Antibody binding to a Piscirickettsiaceae toxin

This site on a Piscirickettsiaceae toxin posed a mixed chemical problem: an antibody had to cover hydrophobic side chains on two helices, pair with neighbouring charges of both signs, and meet an exposed strand.

Toxin: MREIVLTKEAENDLEKIARYTIENFGLVQAEKYYFGLSNAFDTLAQYPDLGLNCTSLKPDLSRFVYQYHTIYFTSDLCCLKVYRVLSQKQDPLRQFSE

Starting Fv: VH: EVQLLESGGGVVQPGGSLRLSCAASGFIFIFYTMNWVRQAPGRGLEWVSAISQANFAKYYADSVKGRFTISRDNSKNTLYLQMNSLRAEDTAVYYCAKKDPVEYSDDYYLSIAYWGQGTLVTVSS VL: DIVMTQSPLSLPVTPGEPASISCRSSQSLLDSDGVNYLDWYLQKPGQSPQLLIYLASNRASGVPDRFSGSGSGTDFTLKISRVEAEDVGVYYCMQDFEYPYTFGQGTRLEIK

Modelled complex:
């Protein structure tokens, strides 16, 4: 199974998701959402080909939609690297402008 | 109030194993990155390992990679460090530490802000 | 790994005088977001470390304004404008720019 690695930006994205979901939907829903998102990461670590190609943003980049967020990642034999976890309202072009 | 209480330290022989625990309270545990940082007697601080929010990712210092395993039980608000193949240089006080949001320029960043009191691990023959 | 180097390692100070501690990194800690990922910690005798300054220049909650941080890129400074007896301890810089996180060696501040 591939190890999962987060960028600093992805780690911050996850914190903001937790804050937003608690504030707008309460603790129980926020915990459920976080568990579901965590399971999505585990699934992608096993089956990265479930992602859709978005190399227009970055070489070898893939994306996977989980409910209201899109997980942007690359993978190789050892690792799944998660670059961003962006809401459907965020523009990926601005987030990946390097 | 944030509280972090480490336990499971003790004396073990080289090559032995030990599991550290950190009981967390005063915050919603699943939402925060947790860390282990150690300090050998009379020495400086060394970051050892981190586990991201929920269980998304795990990270290790090179000195412990392959020997130590970080984990968390989010239903019990508990952080763990499984230490295998222990060496004399692993002798240290092990601190549990919590990342917390800090505000800068109208945005939030993450810094290690809360520390437990530590638990002593002694590896001696 | 990013190597963090502190100077001096021992700093005896007369109460009421200023103190200054330098921290240098082997790589720039300034990220594309314009932020320096450098934190300062104080470990008082017999205590756990406590966050003092975050992101190079921002005081953590409850930290007196006599503490200030500055610097960018590879060179950072912690200053205490007027040292008080309660400031005794070991000061560490730490980078959280990338894993693995790394600390400086520590600067032991003592009252002389």
């Amino acid at each position: 199974m591939r190890e999962i690695v987060l960028t600093k930006e992805a780690e911050n994205d996850l914190e903001k998701i937790a804050r937003y979901t608690i504030e707008n939907f309460g603790l129980v829903q926020a915990e459920k959402y976080y568990f579901g998102l965590s399971n999505a990461f585990d699934t992608l670590a096993q089956y990265p080909d479930l992602g859709l190609n978005c190399t227009s943003l970055k070489p070898d980049l893939s994306r996977f939609v989980y409910q209201y967020h899109t997980i942007y990642f690359t993978s190789d034999l050892c690792c799944l690297k998660v670059y961003r976890v962006l809401s459907q309202k965020q523009d990926p072009l601005r987030q990946f402008s390097e | 109030e944030v509280q972090l209480l480490e336990s499971g330290g003790g004396v073990v022989q080289p090559g032995g194993s030990l599991r550290l625990s950190c009981a967390a309270s005063g915050f919603i545990f699943i939402f925060y990155t947790m860390n282990w940082v150690r300090q050998a007697p009379g020495r400086g601080l060394e970051w050892v390992s981190a586990i991201s929010q929920a269980n998304f990712a795990k990270y290790y210092a090179d000195s412990v990679k392959g020997r130590f395993t970080i984990s968390r039980d989010n239903s019990k608000n508990t952080l763990y460090l499984q230490m295998n193949s222990l060496r004399a240089e692993d002798t240290a006080v092990y601190y549990c530490a919590k990342k917390d949001p800090v505000e800068y320029s109208d945005d939030y960043y993450l810094s290690i802000a809360y520390w437990g009191q530590g638990t002593l691990v002694t590896v001696s023959s | 790994d990013i190597v963090m180097t502190q100077s001096p390692l021992s700093l005896p100070v007369t109460p009421g005088e200023p103190a200054s501690i330098s921290c240098r990194s082997s790589q720039s800690l300034l990220d594309s977001d314009g932020v320096n990922y450098l934190d300062w910690y104080l470990q008082k005798p017999g205590q756990s470390p406590q966050l003092l300054i975050y992101l190079a220049s921002n005081r953590a909650s409850g930290v007196p304004d006599r503490f200030s941080g500055s610097g960018s890129g590879t060179d950072f400074t912690l200053k205490i404008s007027r040292v008080e007896a309660e400031d005794v301890g070991v000061y560490y810089c730490m980078q959280d720019f990338e894993y693995p996180y790394t600390f400086g060696q520590g600067t032991r501040l003592e009252i002389k």

All structures were computer predictions, and outcomes were calculated from their interfaces rather than measured. Numbering is sequential along each chain. Antibody residues are labelled VH or VL; unlabelled residues are the toxin's. In each round, a script made replacements in the best design so far.

Round 1. VH I28→L / VH I30→Y replaced isoleucines that lay against L27 and F35, respectively. Predicted affinity was much higher, and both replacements were kept. The leucine still met L27, while the tyrosine rested on E31 and Y34, and VH A54 lost its contact with Y34. The broad ring may have covered the helix better, though neither replacement was tested alone.

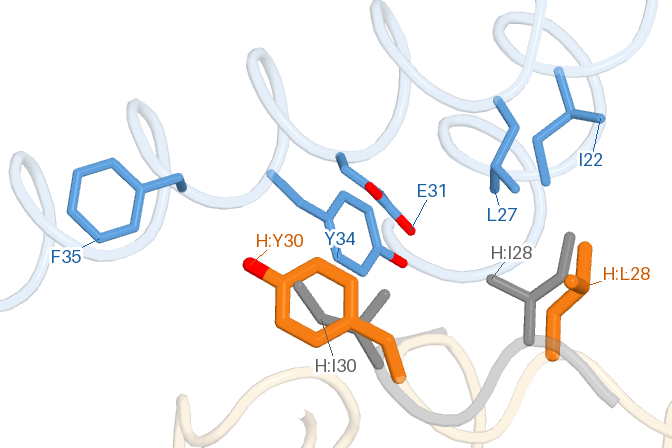
VH I28→L / VH I30→Y near L27, E31, Y34 and F35, with old side chains gray, new ones orange and toxin residues blue. Each close-up shows one of several predicted models, with close polar atoms joined by dashes; some don't hold up in repeat predictions, and the text doesn't count them.

Round 2. VH K58→G / VH D107→P / VL F97→M changed residues that, in order, grazed I4, formed a salt bridge with K16 and brushed K8. Computed binding went down sharply. Methionine still brushed K8, but neither glycine nor proline held a contact. Losing the salt bridge, or disturbing the loops, probably outweighed new hydrogen bonds elsewhere.

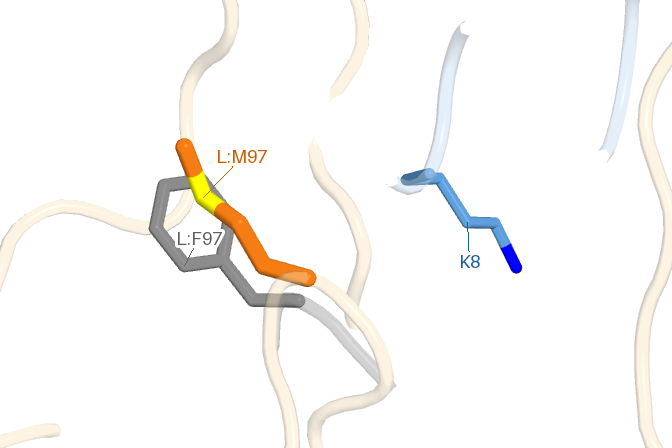
VL F97→M beside K8.

Round 3. VH F31→N / VH Y109→Q replaced a ring nestled among A18, I22, L27, A30, E31 and Y34, and another that skimmed N12. The variant came out far behind in the prediction. Asparagine hydrogen-bonded to E15 and Y34, and glutamine to N12, but these bonds apparently could not repay the lost hydrophobic burial.

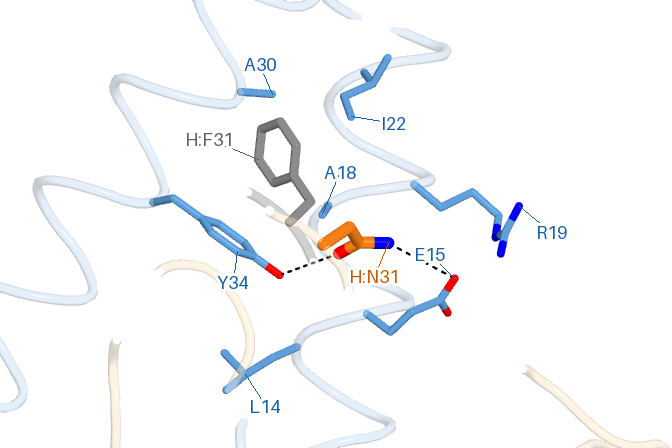
VH F31→N among E15, A18, I22 and Y34.

Round 4. In VH Y59→V / VH K99→Q / VH P101→I, the tyrosine had covered V5 and hydrogen-bonded to the L6 backbone, the lysine had paired with E11, and the proline had touched E15. The modelled interface deteriorated greatly, with no reliable placement of the antibody. Removing a backbone bond and a salt bridge together was a plausible cause.

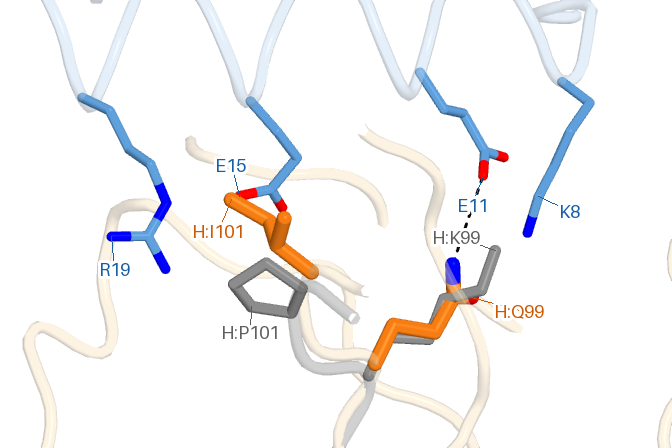
VH K99→Q / VH P101→I near E11 and E15.

Round 5. VH F31→Q / VH F56→M / VL S32→D altered the ring beside A18 and I22, a second ring contacting L14, Y34, L37, S38 and F41, and a serine grazing E98. Predicted affinity was much lower. Glutamine retained only A18, methionine lost L37, and aspartate had no lasting partner. Flexible chains probably filled these hydrophobic patches less well than rings.

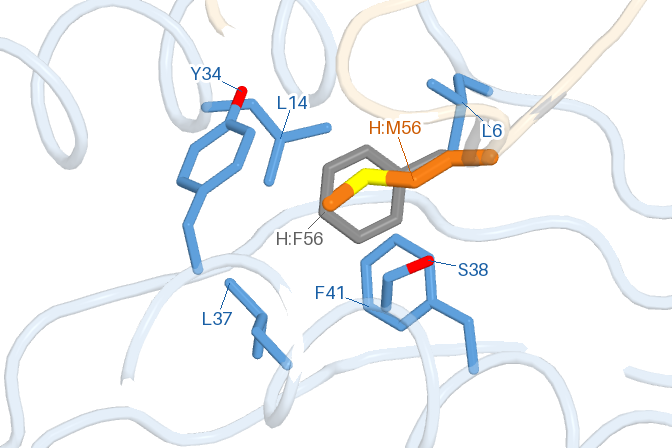
VH F56→M among L14, Y34, L37 and F41.

Round 6. VH Y59→H / VL Y37→E / VL F97→N changed the tyrosine on V5 and L6 and two rings at K8, the second only lightly engaged. Computed binding was essentially unchanged, and the replacements were not kept. Histidine preserved both strand contacts and the new VL residues stayed at K8, which may explain the tolerance.

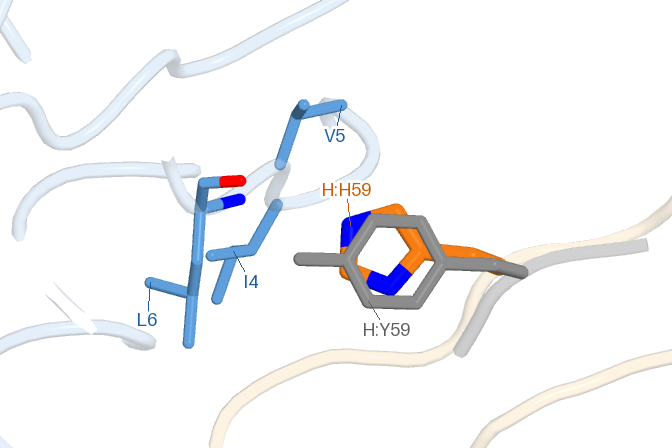
VH Y59→H along I4, V5 and L6.

Round 7. VH K58→I / VH Y59→M / VH L110→Y replaced the lysine grazing I4, the strand-binding tyrosine and a leucine against E11, N12 and E15. This set was expected to reduce affinity greatly, and the binding geometry was uncertain. Methionine likely forfeited the backbone bond, while the new tyrosine may have crowded the helix.

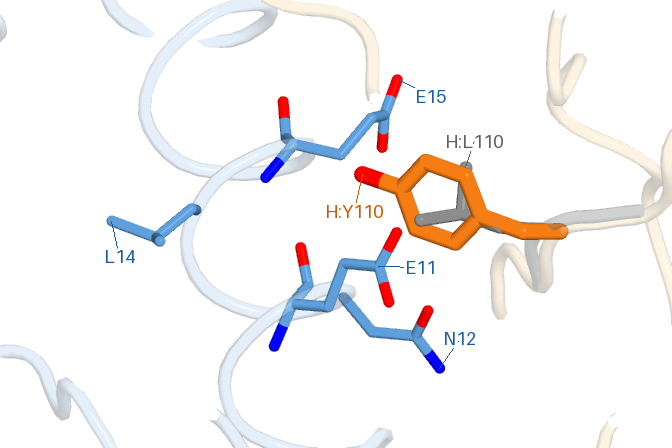
VH L110→Y near E11, N12 and E15, overlaid on the earlier design's pose.

Round 8. VH F31→Y / VH K99→R / VH Y108→L involved the ring beside A18 and I22, the salt bridge to E11 and a contact with R19. Computed binding fell steeply, and no dependable complex emerged. An added hydroxyl or a bulkier cation may have fitted poorly, but the cause was unresolved.

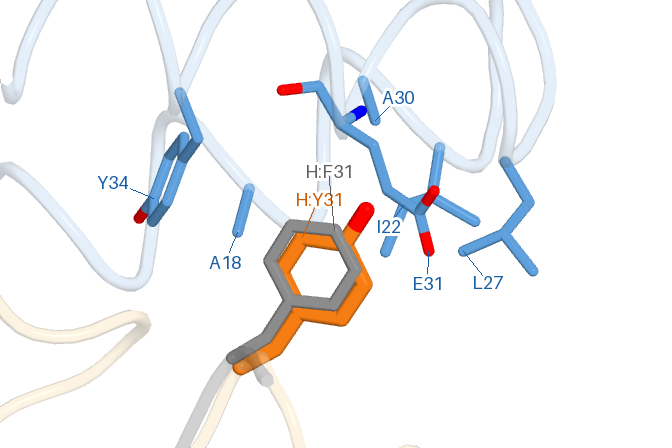
VH F31→Y among A18, I22, L27 and Y34.

Round 9. In VH T33→V / VH E103→P / VH Y109→F, the threonine had hydrogen-bonded to E11, the glutamate had no stable contact, and the tyrosine had skimmed N12. The modelled interface improved, and all three were carried forward. Valine only brushed E11, which gained a hydrogen bond from VL Y99; phenylalanine still skimmed N12. Proline stayed clear of the toxin and may have stiffened CDR-H3, but the contacts did not clearly explain the gain.

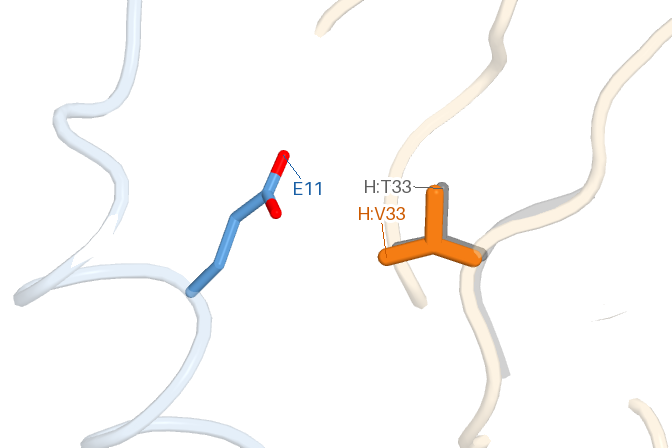
VH T33→V beside E11.

Round 10. VH Y32→N / VH Y108→N replaced one tyrosine without a steady partner and another lightly touching N12, K16 and R19. The prediction came out about level, leaving the best design so far in place. The asparagines were similarly peripheral, suggesting that neither ring contributed much.

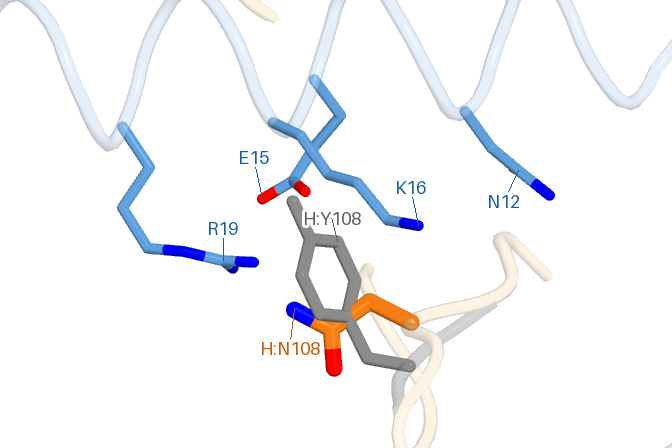
VH Y108→N near N12, E15, K16 and R19.

Round 11. VH Y30→I / VH P101→S exchanged the ring on E31 and Y34 and a proline grazing E15 and R19. Predicted affinity was lower. Serine hydrogen-bonded to E15 and R19, but isoleucine scarcely reached the ring's partners. Together with round 1, this suggested that the tyrosine's packing was valuable.

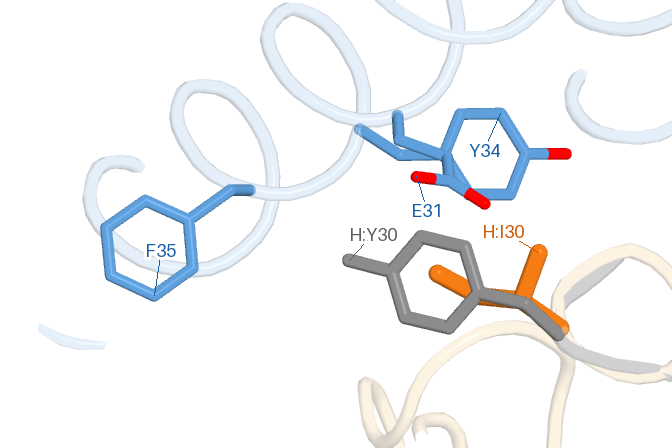
VH Y30→I near E31, Y34 and F35.

Round 12. VH Y30→F / VL D31→E / VL Y99→L changed that same ring, an aspartate paired with K8 and a hydrogen-bond donor to E11. The variant fell far behind in the prediction and could not be placed reliably. Disrupted polar contacts at K8 and E11 may have been responsible; the effect of VH Y30→F could not be separated.

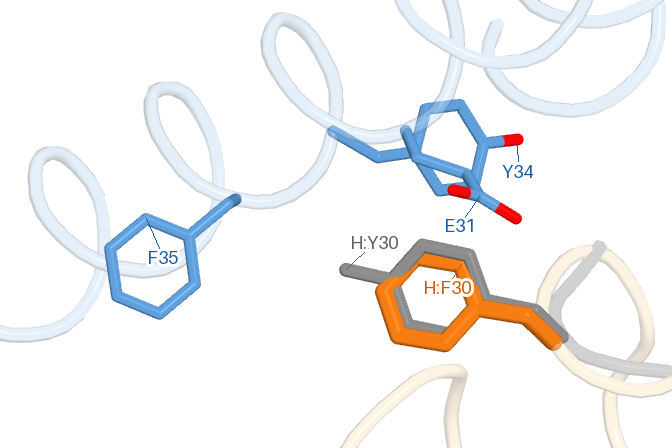
VH Y30→F near E31, Y34 and F35, overlaid on the earlier design's pose.

Round 13. VH Y59→R / VH F109→I / VL S32→G replaced the strand-binding tyrosine, the ring skimming N12 and a serine with no stable contact. Computed binding went down. Arginine kept both strand contacts, isoleucine left N12, and glycine grazed E98. Beside the glycine, VL D31 lost its salt bridge to K8, a possible source of the decline.

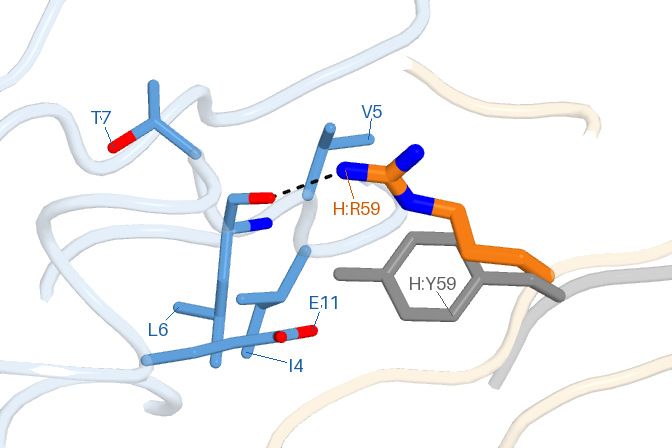
VH Y59→R near V5, L6 and E11.

Round 14. VH A57→V / VH P101→F / VL Y37→I altered an alanine against I4 and L6, the proline near E15 and R19, and a ring on K8. Predicted affinity dropped greatly, with no trustworthy arrangement of the complex. The two larger VH side chains may have lacked room.

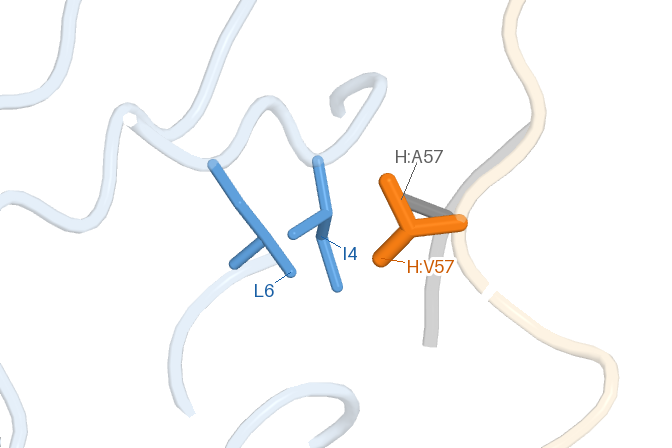
VH A57→V beside I4 and L6.

Round 15. VH F56→Y / VL S32→D / VL Y99→V changed the ring among L14, L37 and F41, the unengaged serine and a hydrogen-bond donor to E11. The modelled interface deteriorated severely. The antibody shifted, with the new tyrosine against R19 and hydrogen-bonded to E23, and valine grazing L27. The cost of burying a hydroxyl, or the lost E11 bond, may have disfavored the original placement.

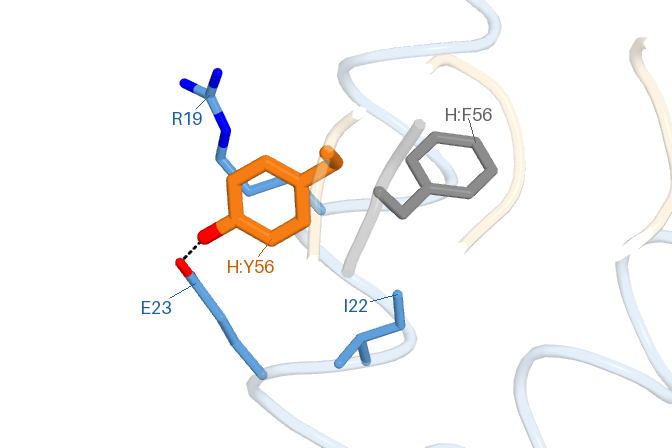
VH F56→Y near R19, I22 and E23, with the old antibody overlaid on the new pose.

Round 16. VH F31→D / VH Y59→R replaced the ring beside A18 and I22 and the tyrosine on V5 and L6. Computed binding went far down, and the antibody's position was uncertain. Since arginine had preserved the strand contacts in round 13, the likelier cause was a carboxylate in a hydrophobic patch near E31.

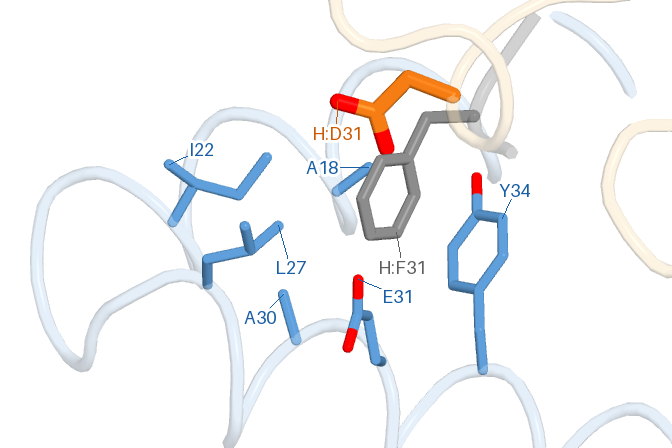
VH F31→D among A18, I22, E31 and Y34, overlaid on the earlier design's pose.

Round 17. VH F56→K / VL D33→E exchanged the ring among L14, L37 and F41 and an aspartate near the like-charged E9. The pair was expected to reduce affinity sharply and yielded no convincing complex. Lysine probably suited the hydrophobic patch poorly, while glutamate retained the negative charge.

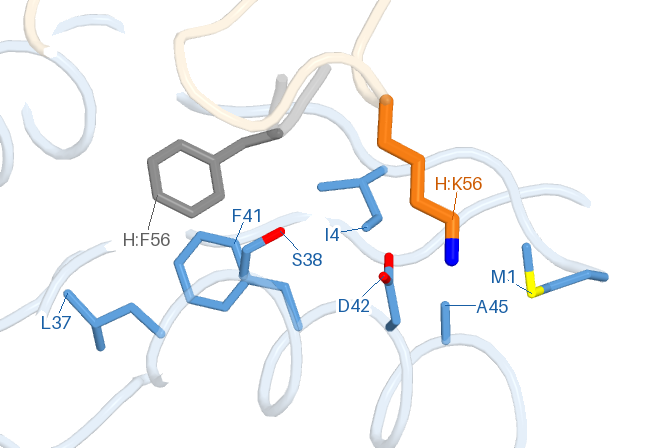
VH F56→K near L37, S38 and F41, overlaid on the earlier design's pose.

Round 18. VL D96→S / VL F97→L / VL Y99→R changed residues that, in order, grazed K8, lay against K8 and hydrogen-bonded to E11. Predicted affinity was higher, and the set was kept. Serine and leucine touched K8 lightly, while arginine formed a salt bridge with E11 and a hydrogen bond to the L6 backbone. That double attachment plausibly helped, although it was not tested alone.

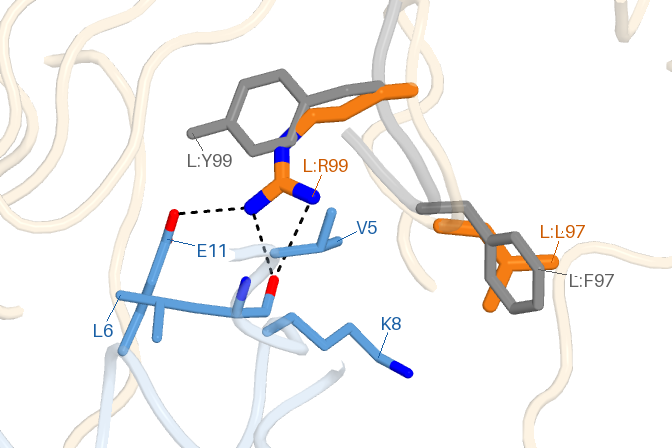
VL F97→L / VL Y99→R near L6, K8 and E11.

The best design overall combined rounds 1, 9 and 18 and came out far ahead of the start in the prediction, with a confidently modelled interface.

Final Fv: VH: EVQLLESGGGVVQPGGSLRLSCAASGFLFYFYVMNWVRQAPGRGLEWVSAISQANFAKYYADSVKGRFTISRDNSKNTLYLQMNSLRAEDTAVYYCAKKDPVPYSDDYFLSIAYWGQGTLVTVSS VL: DIVMTQSPLSLPVTPGEPASISCRSSQSLLDSDGVNYLDWYLQKPGQSPQLLIYLASNRASGVPDRFSGSGSGTDFTLKISRVEAEDVGVYYCMQSLERPYTFGQGTRLEIK

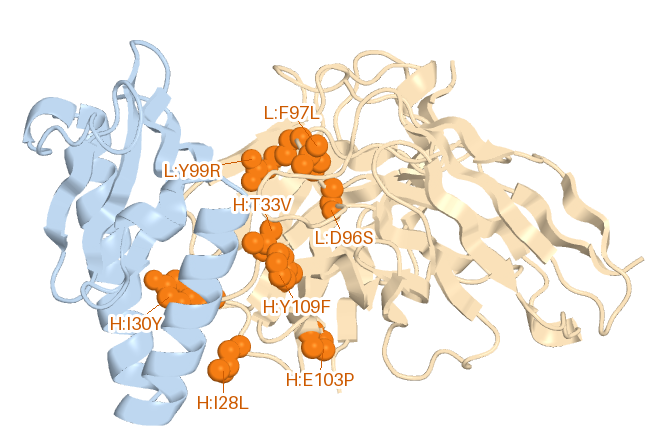
The whole final complex, with the toxin pale blue, the antibody pale orange and side chains that differ from the start as orange spheres.

The predictions favored phenylalanines at VH 31 and VH 56 on the two hydrophobic patches flanking Y34, supported by VH L28 and VH Y30. Along the strand, they favored a small VH A57 and a hydrogen-bonding ring, tyrosine or histidine, at VH 59. On the charged helix, the preferred design placed VH K99 and VL R99 at E11, VH D107 at K16 and VL D31 at K8, with VH L110 against the helix face. Judging from grouped replacements, the things to avoid were polar or charged groups at the two phenylalanine positions, even an added hydroxyl, extra bulk at VH 57, VH 101 or VH 110, and the loss of those salt bridges.